Tuning a minibinder against a Bacteroidota protein

The target is a carboxypeptidase-like regulatory domain-containing protein from Bacteroidota, and the sequence used here may be just one domain of it.

Target sequence: MNKLSITLILFLISIGNLYSQERMIKGRVIAENLEILPFASIMVNDTIEVGKPDVNGYFQINVPVSEQKIIFICVGFEVTHLSLDEKCNEVEVIMMDAVTYDFITLKRVDKLRKKRFNNLSKLHKEAFKKGIFKTDKACYKQEFIPYYKKK

The starting design is an 83-residue minibinder: MKKLIIRVYKSPDMKISIVDIFDKINDVLNKISGLKLLNQTSSTDEKGRLVEVLEFAAEDPEEVAEGLKSLGLGDIIEVEIEQ

Modelled complex:
Amino acid sequence: MNKLSITLILFLISIGNLYSQERMIKGRVIAENLEILPFASIMVNDTIEVGKPDVNGYFQINVPVSEQKIIFICVGFEVTHLSLDEKCNEVEVIMMDAVTYDFITLKRVDKLRKKRFNNLSKLHKEAFKKGIFKTDKACYKQEFIPYYKKK
Amino acid sequence: MKKLIIRVYKSPDMKISIVDIFDKINDVLNKISGLKLLNQTSSTDEKGRLVEVLEFAAEDPEEVAEGLKSLGLGDIIEVEIEQ
Repeated sequence: MNKLSITLILFLISIGNLYSQERMIKGRVIAENLEILPFASIMVNDTIEVGKPDVNGYFQINVPVSEQKIIFICVGFEVTHLSLDEKCNEVEVIMMDAVTYDFITLKRVDKLRKKRFNNLSKLHKEAFKKGIFKTDKACYKQEFIPYYKKK
Repeated sequence: MKKLIIRVYKSPDMKISIVDIFDKINDVLNKISGLKLLNQTSSTDEKGRLVEVLEFAAEDPEEVAEGLKSLGLGDIIEVEIEQ
């Protein structure tokens, strides 16, 4: 391997490192009843798990600085979709129970889910008052994803 | 109760998302009683697939396996019942 080939390889590695910047996000995962959720998988896309909470629900993950979407997945709970900017690094999350409703339309199910979704800010403040969360409101925006798909 | 292990595989080229897979799993599992989550872990296998491993204590693990098979997801979901 000649000197030019080695120099090019080292240069390409350096460029890759400059574009691969990460930031740290930390927080806690709990359920709607304010119980700790230690089993969630924290994802930045459909296939990349970036971390999981500890037994007390706390987590610390590293994500690309440009990443604006984080997903929390736990069986028994609705998938939680967060949108955040680069200044949002404390992420305290309440996951909604995956409730199955029988004998009603998906539009009606989404209406019931939306009601619970709209109550999450109250639960966030309650978790703060009880010392479970460090802040009384989220810096992220949680997305409501309807089950009913018009197309 | 018996131990039940569910493995969920997601590769980058699959059209179904991990979100859709878990929505379908939850719909099945929420209708089954006598099921308790013991652990959920994730890893990446040697082919680059995400593998979510769900461990349950189950009163009727065959009912769970049948329910998951009914989703028609084929090799995306593997079920192992420990004796």

The site on the target combines strand residues, including Ser41, Met43, Glu49 and Ile73, with loop residues such as Phe39, Asp46, Val75 and Thr100. The binder meets it mainly with its first helix and three strands. All structures and outcomes here are computed, with each effect resting on how a model rates the predicted interface, and nothing is measured. Each trial mutates the parent, meaning the best design so far, and is compared with it.

Trial 1. L38K ranks lower than the parent. Leu38, on the binder's second strand, only grazes the target's Phe39, and lysine does the same. The contacts do not explain the drop.

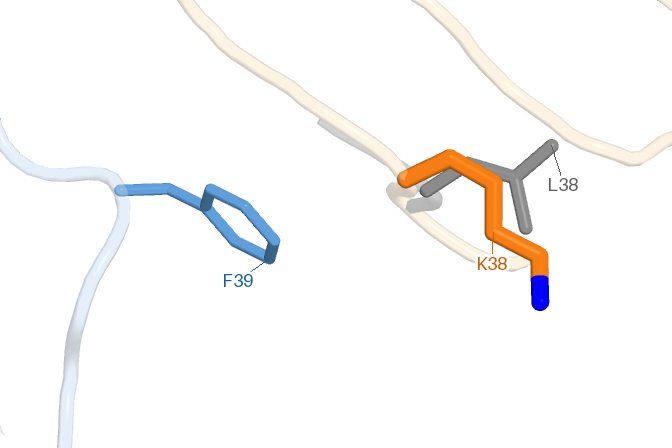
L38K beside the target's Phe39, with the old side chain in gray, the new one in orange and target residues in blue. The close-ups each come from a single predicted structure, whose polar contacts are dashed; the description keeps to bonds found in a majority of the models.

Trial 2. With V19N+Q40F, predicted affinity falls sharply, and the model finds no reliable binding pose. In the parent, Val19 on the first helix rests against the target's Val79 and His81. Gln40, on the second strand, touches the target's Phe39 and hydrogen bonds to Ser41 and the backbone at Lys52, Ile73 and Val75. Asparagine makes a greasy contact polar, while a phenyl ring cannot replace an amide's hydrogen bonds. Either mutation could be responsible.

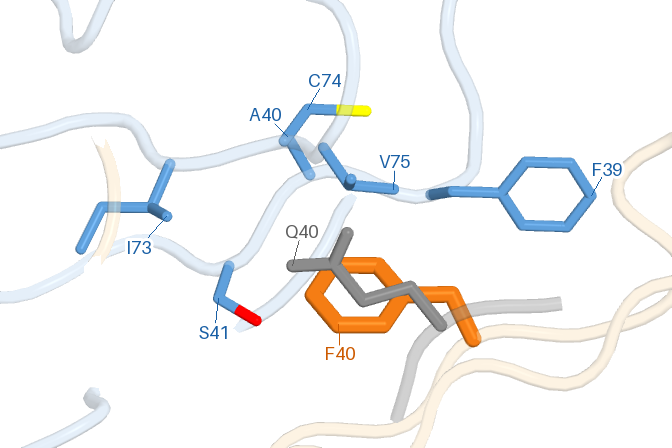
Q40F laid onto the parent's pose, among the target's Phe39, Ser41, Ile73 and Val75.

Trial 3. F22Y is predicted to be very harmful. Phe22, on the first helix, lies against the target's Ile73 and Val75, whereas the tyrosine variant cannot be placed with confidence. The only addition is a hydroxyl, which suggests that this nonpolar patch lacks either the room or a hydrogen-bonding partner for it.

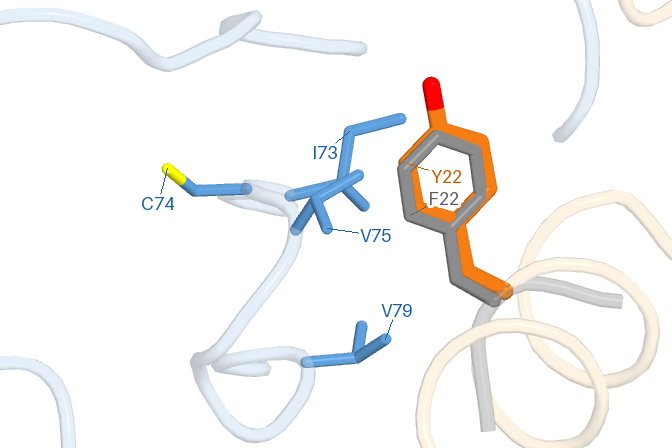
F22Y near the target's Ile73, Cys74, Val75 and Val79.

Trial 4. L37Y makes the design far less likely to bind, by the model. Leu37 on the second strand nestles against the target's Phe39 and Val75, and with tyrosine there is no convincing pose. The ring's shape or its polar tip could be at fault, and this trial cannot separate the two.

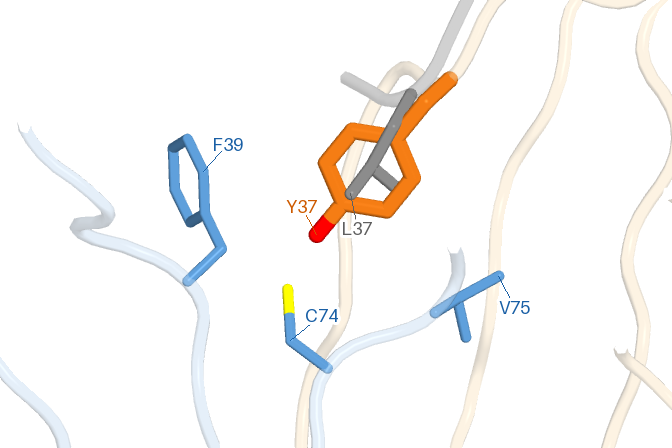
L37Y beside the target's Phe39, Cys74 and Val75.

Trial 5. Predicted affinity is lower with N30M. Asn30, on the first helix, hydrogen bonds to the target's Thr100 and the backbone of Ala98. Methionine gives up those bonds and leans on the target's Gly76 and Ala98 instead. That packing apparently does not make up for leaving Thr100.

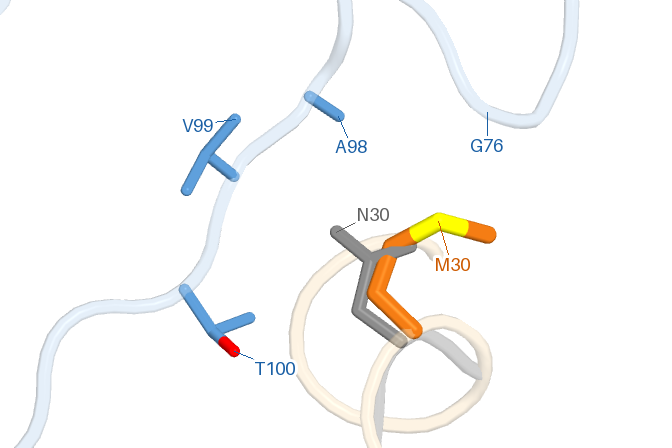
N30M with the target's Gly76, Ala98, Val99 and Thr100.

Trial 6. K10G ranks far lower. Lys10, on the first strand, forms a salt bridge with the target's Asp46, while glycine keeps no stable contact. The binder's Ile18 also loses its hold on the target's Asp46 and Ile73, although binder Val19 picks up target Ile71. The cost may go beyond the missing charge, since glycine tends to loosen a strand and could unsettle this whole edge.

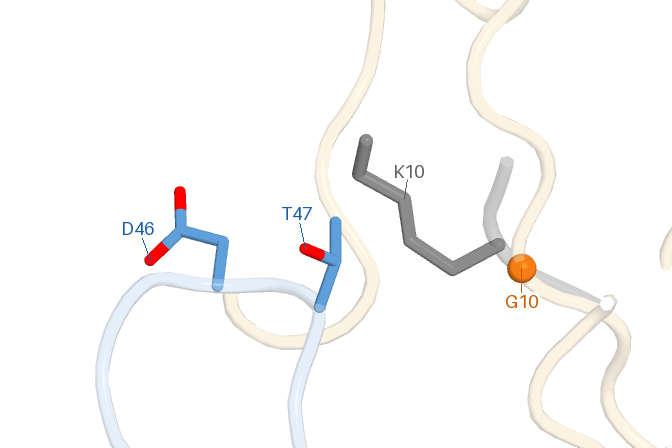
K10G near the target's Asp46 and Thr47.

Trial 7. N30V is predicted to be harmless, with no clear gain either. Valine trades this helix position's hydrogen bonds for packing against the same target residues, Ala98 and Thr100, and the binder's Gln40 loses its bond to target Ser41. Set beside methionine, this suggests that a compact side chain staying against Thr100 matters more than the bonds themselves. The parent keeps Asn30.

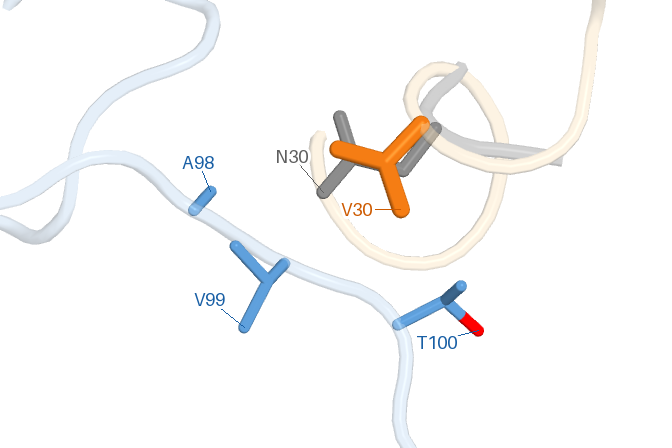
N30V against the target's Ala98, Val99 and Thr100.

Trial 8. Predicted affinity falls with V19I. On the first helix, isoleucine touches the target's Val79 and His81, just as valine does. The extra carbon may crowd a snug fit, but the contacts show no cause.

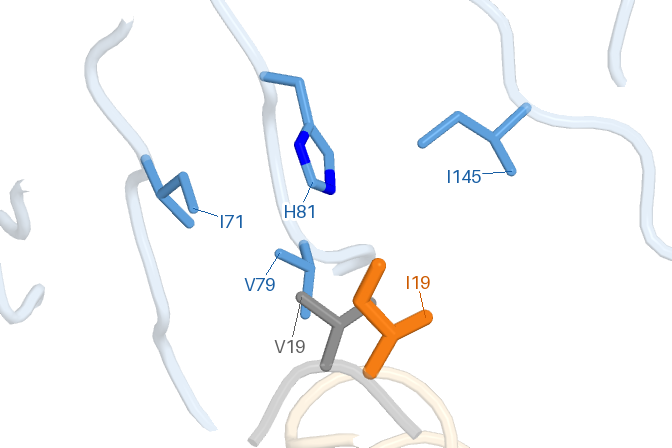
V19I among the target's Ile71, Val79, His81 and Ile145.

Trial 9. N39Q+L50V ranks well below the parent. On the second strand, Gln39 keeps the contact that Asn39 makes with the target's Phe39. On the third, Leu50 reaches the target's Met43 and Thr47, but the shorter valine holds on to neither. The binder's Lys10 and Pro12 also let go of target Asp46 and Thr47. Lost reach is a plausible cause, though the two mutations are not tested apart.

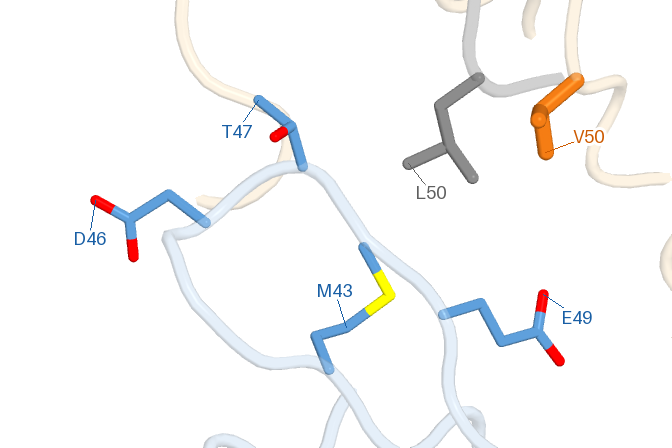
L50V with the target's Met43, Asp46, Thr47 and Glu49.

Trial 10. For N39M, predicted affinity is much lower. Methionine still touches the target's Phe39 from the second strand, so the visible losses lie elsewhere. Binder Gln40 drops its backbone hydrogen bond to target Lys52, and binder Lys10 and Pro12 stop packing against target Asp46 and Thr47. A longer side chain here may shift how the binder sits, which would also fit the glutamine in trial 9.

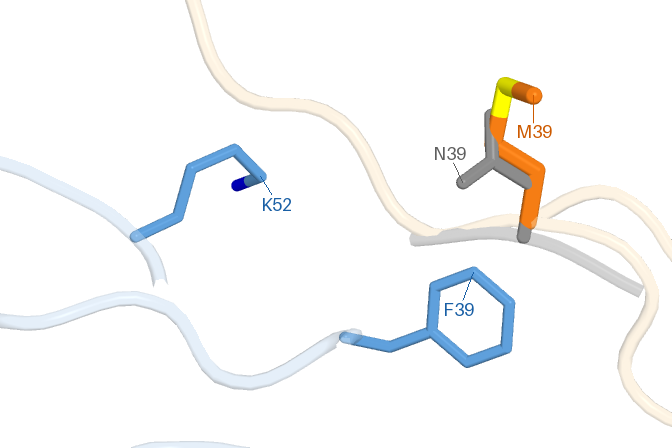
N39M beside the target's Phe39 and Lys52.

Trial 11. With K31R, predicted affinity rises. Lys31, on the first helix, only brushes the target's Thr100 and Asp102, whereas arginine forms a salt bridge with Asp102. The charge is unchanged, so arginine's reach and broad guanidinium group probably make the difference. The gain comes even though binder Gln40 loses its backbone bond to target Lys52. This variant becomes the parent.

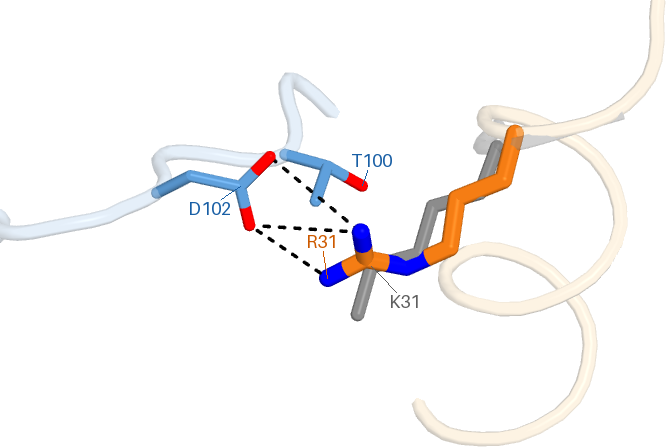
K31R with the target's Thr100 and Asp102.

Trial 12. L37A leaves predicted affinity about the same. Alanine on the second strand keeps the contact with the target's Phe39 but no longer reaches Val75. Leucine's bulk therefore seems dispensable, perhaps because the binder's Phe22, Leu54 and Phe56 also cover Val75. The mutation is not carried forward.

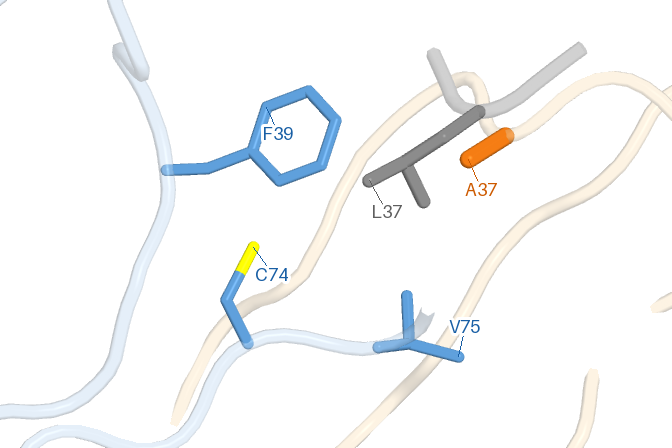
L37A near the target's Phe39, Cys74 and Val75.

Trial 13. By the model, I18F is much less likely to bind. Ile18, on the first helix, fits against the target's Asp46 and Ile73. Phenylalanine keeps the backbone hydrogen bond to Asp46 but packs against Met43 instead. Binder Lys10, Pro12 and Asn26 all lose packing, and binder Glu52 gains a salt bridge to target Lys52 while coming close to the like-charged target Glu49. The ring seems too bulky to fit without displacing the rest of the interface.

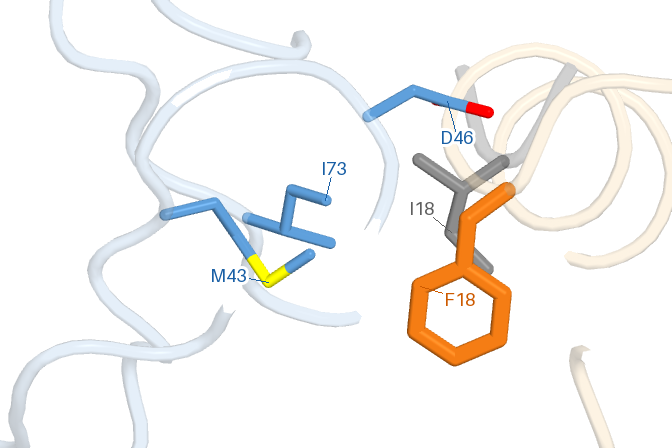
I18F among the target's Met43, Asp46 and Ile73.

Trial 14. S11Y+N26E lowers predicted affinity steeply and leaves no dependable pose. In the parent, Ser11 sits in a loop and hardly meets the target's Thr47. Asn26, on the first helix, hydrogen bonds to the target's backbone at Gly76 and Phe77 and packs against Gly76 and Ala98. Glutamate is longer, charged and unable to donate hydrogen bonds from its side chain. That makes it a likely suspect, but the bulky tyrosine may contribute too.

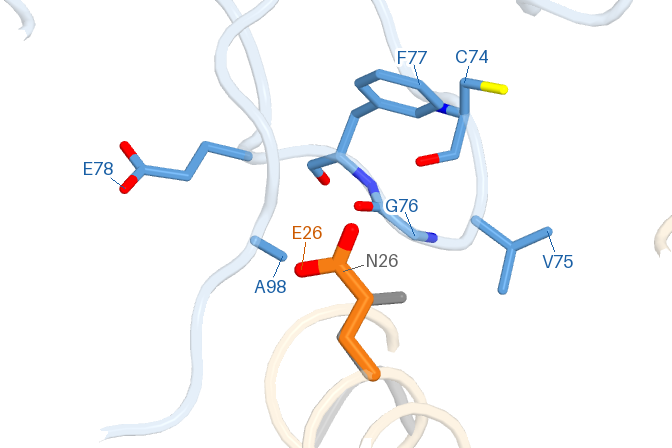
N26E laid onto the parent's pose, near the target's Gly76, Phe77, Glu78 and Ala98.

Trial 15. E52F ranks higher. Glu52, on the binder's third strand, hydrogen bonds to the target's Ser41, while phenylalanine packs against Ser41 and Ile73. A ring probably suits this partly greasy surface better than a carboxylate, especially with the target's acidic Glu49 nearby. Binder Gln40 gains a bond to the backbone of target Phe39. Binder Lys10 and Pro12 lose their contacts with target Asp46 and Thr47, so even that salt bridge can be traded away. E52F joins K31R in the parent.

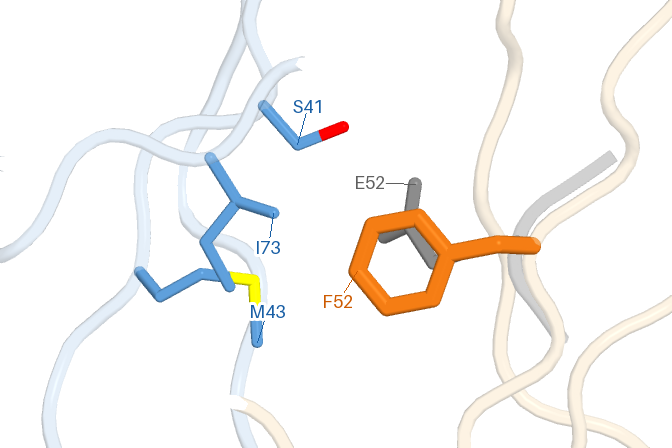
E52F with the target's Ser41, Met43 and Ile73.

Trial 16. I16E+L37F is predicted to be helpful. In a binder loop, Ile16 has no lasting target contact, and glutamate only skims the target's Asp46. On the second strand, Phe37 touches the target's Phe39 and Val75, as leucine does. Binder Lys10 regains its salt bridge to target Asp46 and binder Ser17 adds a hydrogen bond to it, while binder Gln40 and Ser42 lose bonds to target Ser41. Neither mutation can be credited alone. Still, a ring is tolerated at position 37, which hints that tyrosine's hydroxyl is the trouble in trial 4, albeit in a different parent. Both mutations are kept.

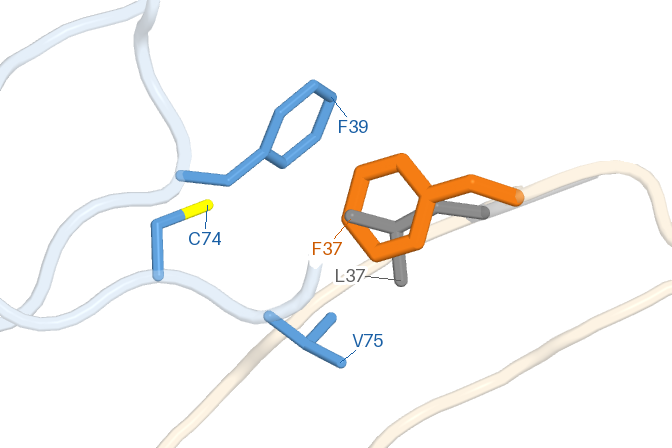
L37F against the target's Phe39, Cys74 and Val75.

The best design overall carries I16E+K31R+L37F+E52F. It ranks far above the start, and its predicted interface is confident.

Final sequence: MKKLIIRVYKSPDMKESIVDIFDKINDVLNRISGLKFLNQTSSTDEKGRLVFVLEFAAEDPEEVAEGLKSLGLGDIIEVEIEQ

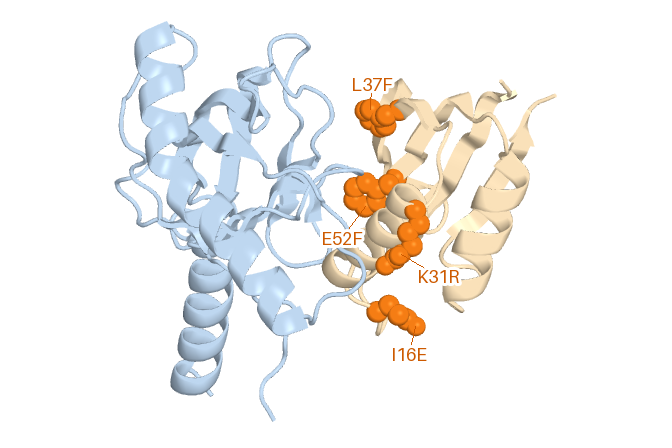
The final complex, with the target in pale blue, the binder in pale orange and the side chains that differ from the start as orange spheres.

So what does this target want from a binder? The predictions favor nonpolar cover for the target's Ile73 and Val75, supplied by the binder's Ile18, Phe22, Phe37, Leu54 and Phe56. They also prefer phenylalanine to glutamate at binder position 52, over the target's Ser41. Valine at binder position 19 suits target Val79 and His81, and leucine at 50 reaches target Met43.

Around that core, the modelled interface uses the amides of binder Asn26 and Gln40 to bond with the target's backbone, though both are only mutated alongside another residue. Binder position 30 does best with something compact, either asparagine or valine. At the edges, the predictions favor positive charges, with binder Arg31 facing target Asp102 and binder Lys10 facing target Asp46.

On the binder, the predictions argue against tyrosine at 22 or 37, larger side chains at 18, 19 or 39, methionine at 30, lysine at 38 and glycine at 10.